A nanobody against a Marinobacter copper-binding protein

We start with a 115-residue nanobody that sits against the strands and loops of its target, a copper-binding protein from Marinobacter. Every structure and binding outcome here comes from a prediction model, and none has been measured.

Target: MKIRHVFLTTALGLSLMSGLGFAQGTASSAAEPAKEQSEASIQSTGTVVATDPAKNKVTLDHEPIPELGWPRMKMPFSVAPEVDLESFSKGDKVVFSLSPAEGGHKITRIAKE

Starting nanobody: EVQLVESGGGLVQAGESLRLSCAASGSLNDGAQLGWYRQPPGKQREGVAAIYSDGYKSYAESVKGRFAISKANAKNTVYLQMNSLRPEDTAVYYCKVGQGAEDYWGQGTQVTVSS

The predicted pose of the binder on its target:
Amino acid sequence: MKIRHVFLTTALGLSLMSGLGFAQGTASSAAEPAKEQSEASIQSTGTVVATDPAKNKVTLDHEPIPELGWPRMKMPFSVAPEVDLESFSKGDKVVFSLSPAEGGHKITRIAKE
Amino acid sequence: EVQLVESGGGLVQAGESLRLSCAASGSLNDGAQLGWYRQPPGKQREGVAAIYSDGYKSYAESVKGRFAISKANAKNTVYLQMNSLRPEDTAVYYCKVGQGAEDYWGQGTQVTVSS
């Protein structure tokens, strides 16, 4: 056992490079895509799971959205206030469009299929 | 950009509690939306809780009253307190941040609730 070592001062090895953890800031998602138009609306389809019209939220069981790398999910979305969520019910099949907003992607159009 | 690291998962018995943490590296915009999602075995990923920039919190119906989302002001950390856990809460839990055109996901932390 003799070593109590120790001096594992090996601590030296710890200080290496850690202060340069800038890597997280460089993980850019600039993925882009050859010709995808950022303005092209991202459209998908899904089924209404729940609505909260008072808060402009809808939860959809949506099909995969490859432009975002999203698998099929049950996801809550914020919805633009001009959309009338009161006309939607659980089980409705819908087509919807997404646009970037402060909290991520938001539904700007949604219609029954 | 932003990287997210979840922690706090594990194996517990029904009725017990766990607290998940998600540390974000990098700066979050003031308008960022923070959330927790989960993916049960063999099922699709689903939203569990979200906290919005105005402080509003939303929850999936199945967890209301049992789970609470919060964030630490100065730490870029979001938490999920999970009380009264049930076997159906078994899942991989993911942290998510949405801001602008970017959506960031953590790697997931496993939560297993045995009966």

Numbering runs sequentially along each chain. The nanobody's framework lies along the target's strand from M73 to P76, using Y37, Q44, R45, G47 and W105. CDR2 rests on target K55 and K57, while CDR1 and CDR3 meet the target's loop from A101 to G104, with CDR3 also reaching W70, P100 and H105. Each candidate mutates the nanobody and is compared with the baseline, the best design so far.

1. Y56K+D103E is strongly disfavored by the calculation. In the baseline, Y56 of CDR2 packs on target K55, and D103 of CDR3 lies against target W70 and hydrogen-bonds to H105. The candidate has no reliable pose. Placing lysine beside lysine could hurt, as could lengthening the acid, but we cannot separate the two.

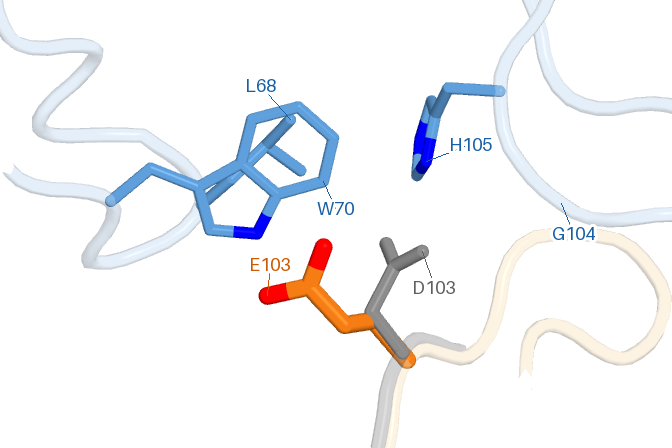
D103E overlaid on the baseline pose near target W70 and H105, with the old side chain gray, the new one orange and target residues blue. Here and below, any dashes link polar atoms that lie close in one sampled model; some don't hold up in repeat predictions, and the text doesn't count them.

2. G100Y, in CDR3, is predicted to bind far more weakly. The glycine makes backbone hydrogen bonds with target A101 and E102, and with tyrosine the model finds no convincing placement. The large ring may be hard to accommodate in this backbone pairing.

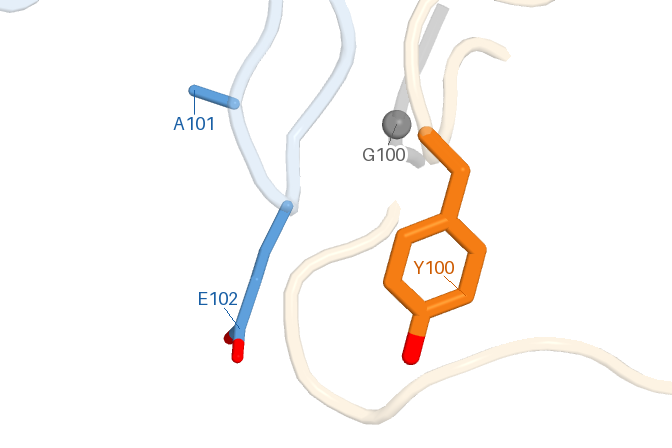
G100Y beside target A101 and E102.

3. With G31I, in CDR1, the model makes binding much less likely. The glycine only grazes target E102 and G103, yet the pose becomes uncertain. Perhaps a branched, greasy side chain suits this polar spot poorly.

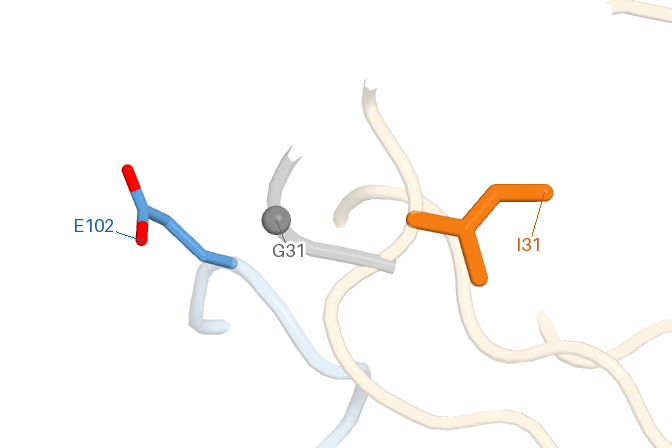
G31I overlaid on the baseline pose near target E102.

4. The calculation strongly disfavors Y56L+E102F. Leucine replaces the CDR2 ring that rests on target K55, and phenylalanine replaces a CDR3 acid with no steady partner on the target. No dependable pose emerges, so either mutation could be responsible.

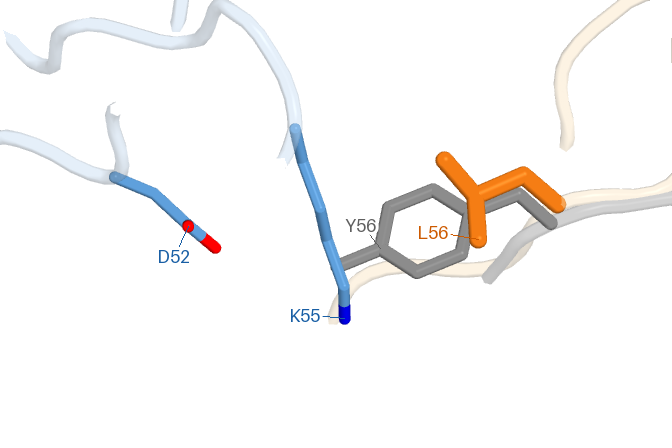
Y56L with target D52 and K55.

5. G98F, in CDR3, is much less likely to bind, by the model. The glycine brushes target E102, G103 and G104, and the phenylalanine version cannot be placed with confidence. The ring may crowd the meeting of the two loops.

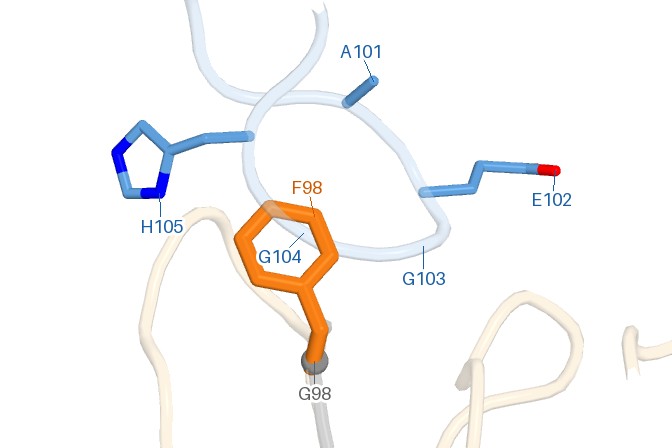
G98F overlaid on the baseline pose along target A101 to H105.

6. G98K is also predicted to bind far more weakly. Again, light contact with the target loop gives way to an uncertain pose. Since an aromatic and a flexible, charged side chain fare alike, the position probably needs glycine's small size or backbone freedom.

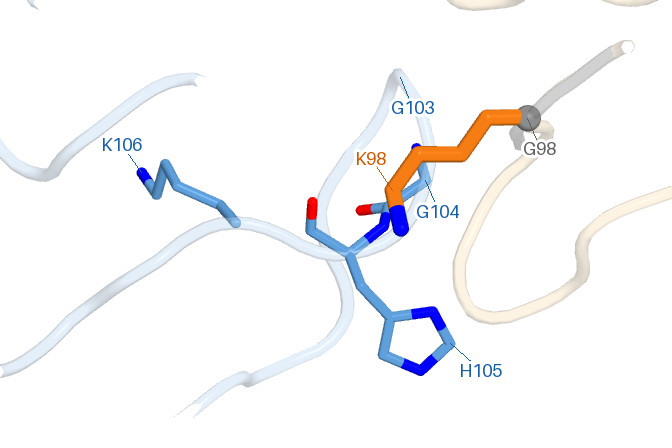
G98K overlaid on the baseline pose near target G103 to K106.

7. Next door, Q99V is heavily disfavored by the calculation. The glutamine only skims target A101 to G104, and valine leaves the pose unresolved. Those faint contacts do not explain so large a loss.

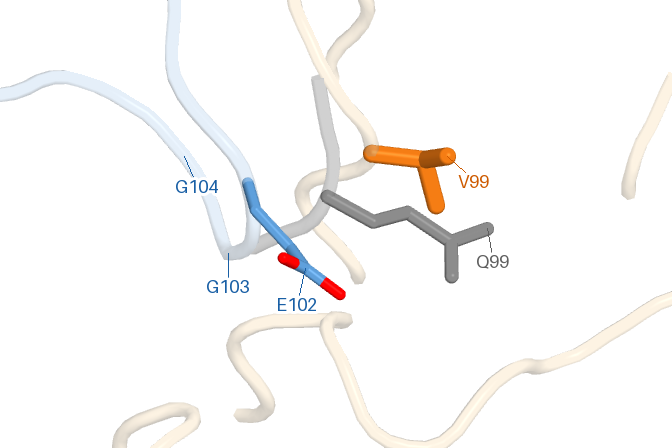
Q99V near target E102, G103 and G104.

8. For A32R, in CDR1, predicted binding is much weaker. The alanine lightly touches target E102 and G103. Arginine could in principle pair with that glutamate, but no credible pose results, possibly because it is too long for the space.

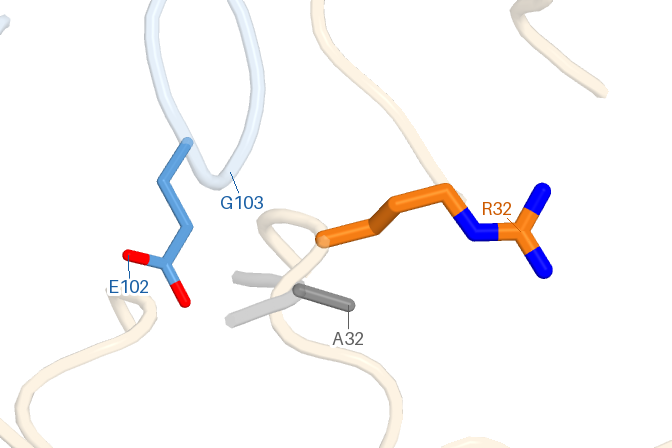
A32R beside target E102 and G103.

9. Q33S+A101G is favored by the calculation and becomes the baseline. In CDR1, serine keeps the glutamine's packing on target G103 and adds a hydrogen bond to its backbone. In CDR3, the alanine's packing on target P100 gives way to a backbone bond from the new glycine to target A101, a partner that nanobody G100 loses. Smaller residues may let the loops fit more closely, though neither mutation is tested alone.

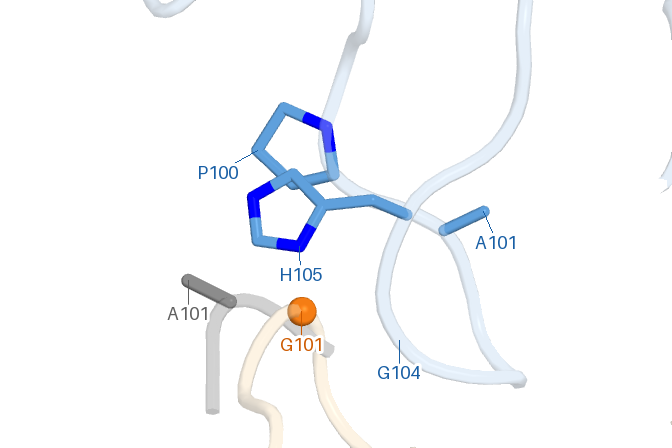
A101G with target P100, A101, G104 and H105.

10. D103V makes binding much less likely, by the model. Valine has no polar group to replace the aspartate's hydrogen bond to target H105, and the candidate lacks a trustworthy pose. This single mutation suggests that the site beside target W70 needs more than packing.

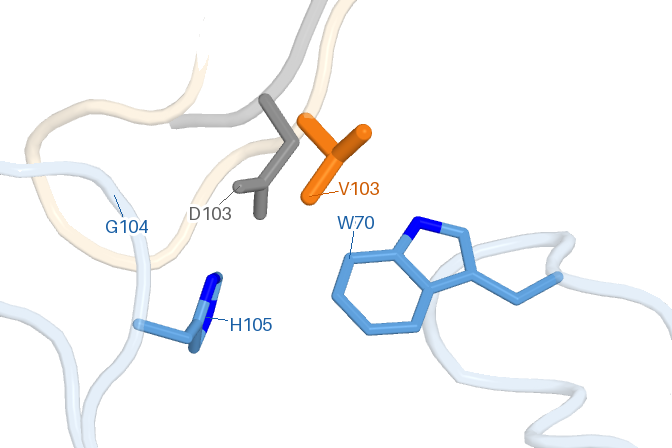
D103V overlaid on the baseline pose near target W70, G104 and H105.

11. A32P+S33V, both in CDR1, is predicted to bind far more weakly. Proline loses the alanine's faint touch on target E102, and valine still packs on target G103 but lacks the serine's hydrogen bond. CDR3 gains backbone bonds to target A101 and G104, which do not compensate. The missing hydroxyl or a loop stiffened by proline could be the cause.

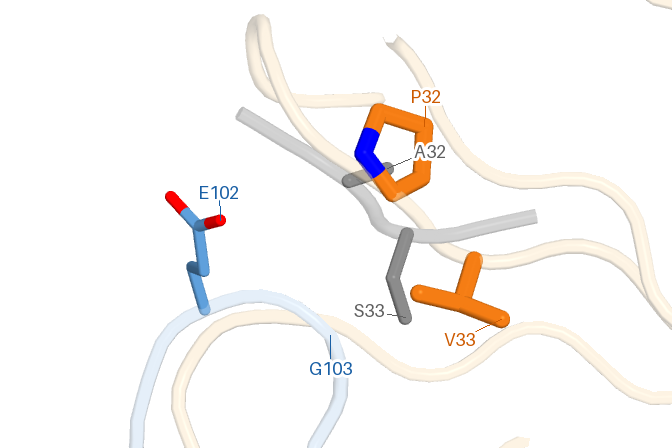
A32P+S33V beside target E102 and G103.

12. The calculation comes down heavily against G31K+K96I. The new CDR1 lysine packs on target E102, which the glycine only grazed. In CDR3, however, K96 had packed on target M75, and isoleucine hardly reaches it. Nanobody W105 loses its contact with M75 too. Poorer packing around that methionine is a plausible explanation, though G31K may contribute.

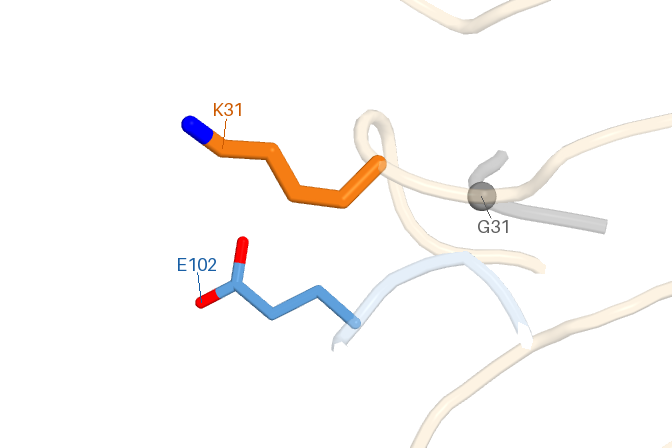
G31K beside target E102.

13. Y52W, in CDR2, is predicted to bind more tightly and joins the baseline alongside Q33S+A101G. Tyrosine packs only on target K57, whereas tryptophan keeps that contact and extends over P76, F77 and S78. Its broad, largely nonpolar ring seems to suit this strand surface.

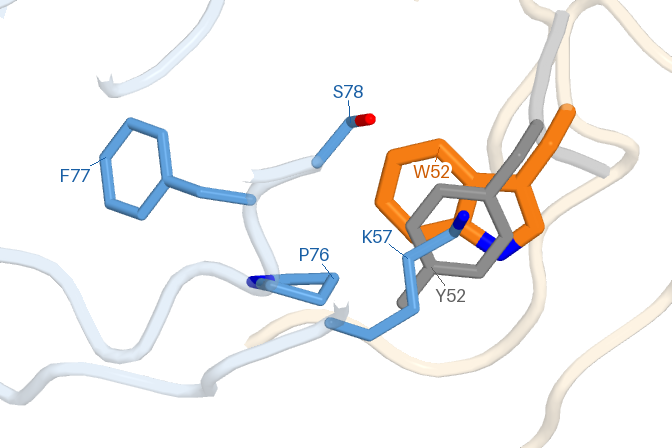
Y52W with target K57, P76, F77 and S78.

14. Y56V+G100L leaves predicted binding about the same, and the baseline stays. Valine packs on target K55 as the tyrosine does, and leucine preserves the glycine's backbone bond to target E102. On this baseline, then, nanobody position 56 can do without a ring and position 100 can carry a side chain, at least in combination.

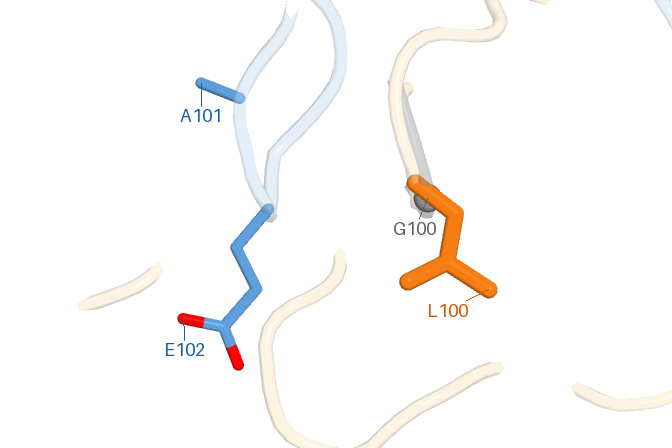
G100L beside target A101 and E102.

15. W52F is about as likely to bind as the baseline, by the model, so tryptophan is retained. Phenylalanine covers the same target residues, K57 and P76 to S78. Elsewhere, nanobody Y37 gains packing on target M73, S53 hydrogen-bonds to the backbone of target G103, and D54 forms a salt bridge with target K57, all without net benefit. Since phenylalanine is smaller than tyrosine, the earlier gain may owe more to losing the hydroxyl than to adding bulk.

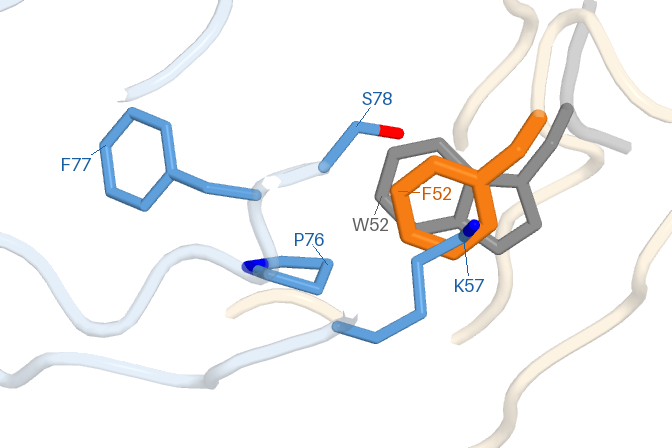
W52F with target K57, P76, F77 and S78.

16. E102D+D103Q, in CDR3, is strongly disfavored by the calculation. The shortened acid still just brushes target G104, and glutamine keeps the aspartate's contacts with target W70 and H105. The loop even gains backbone bonds to target A101 and G104, so contacts do not explain the result. The lost charge at nanobody position 103 may matter, but E102D could too.

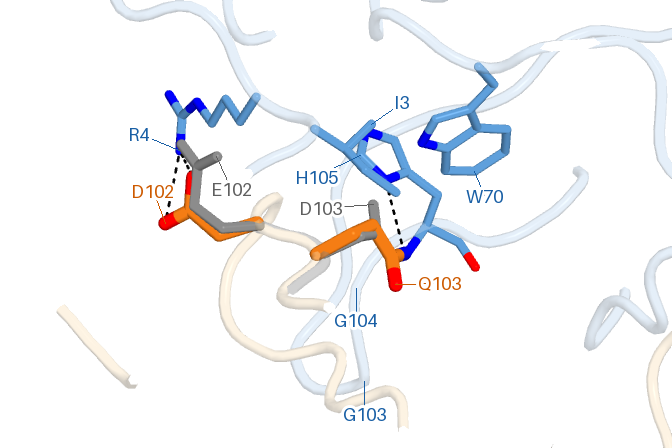
E102D+D103Q among target I3, R4, W70, G103, G104 and H105.

The best design overall is candidate 13, carrying Q33S+Y52W+A101G. The calculation favors it over the start by a large margin and models its interface confidently.

Final nanobody: EVQLVESGGGLVQAGESLRLSCAASGSLNDGASLGWYRQPPGKQREGVAAIWSDGYKSYAESVKGRFAISKANAKNTVYLQMNSLRPEDTAVYYCKVGQGGEDYWGQGTQVTVSS

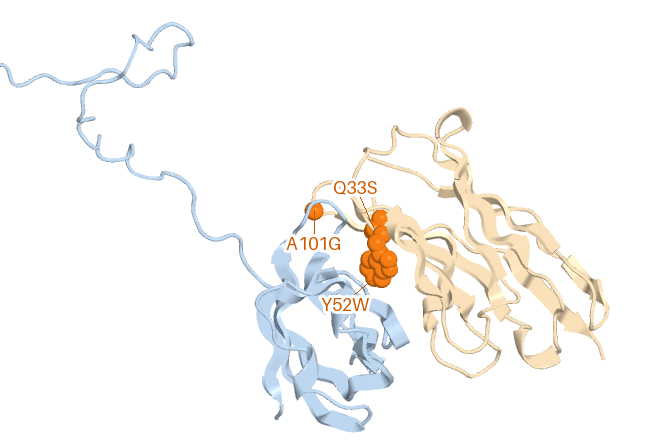
The final complex, with the target pale blue, the nanobody pale orange and the side chains that differ from the start as orange spheres.

So what does this target want? In the modelled complex, the nanobody's framework carries much of the interface. Aromatic Y37 and W105, joined by K96 of CDR3, pack around target M75. R45 and G47 bond to the backbone of target K74, and Q44 hydrogen-bonds to target D61. These framework residues are never varied, so their role is inferred from the pose.

In CDR2, the predictions favor tryptophan or phenylalanine at position 52, covering target K57 and P76 to S78, while position 56 appears to accept tyrosine or valine against target K55. Facing the target's loop, they favor small residues that allow hydrogen bonds to its backbone: serine at nanobody position 33 together with glycine at 101. They also favor keeping aspartate at nanobody position 103, beside target W70 and H105, since every candidate that replaces it is predicted to bind far more weakly.

The predictions argue against bulky replacements at nanobody positions 31, 32 and 98, valine at 99 and tyrosine at 100, although leucine at 100 seems tolerated. They also caution against trading the packing around target M75 for contacts elsewhere, because extra contacts alone do not ensure tighter predicted binding.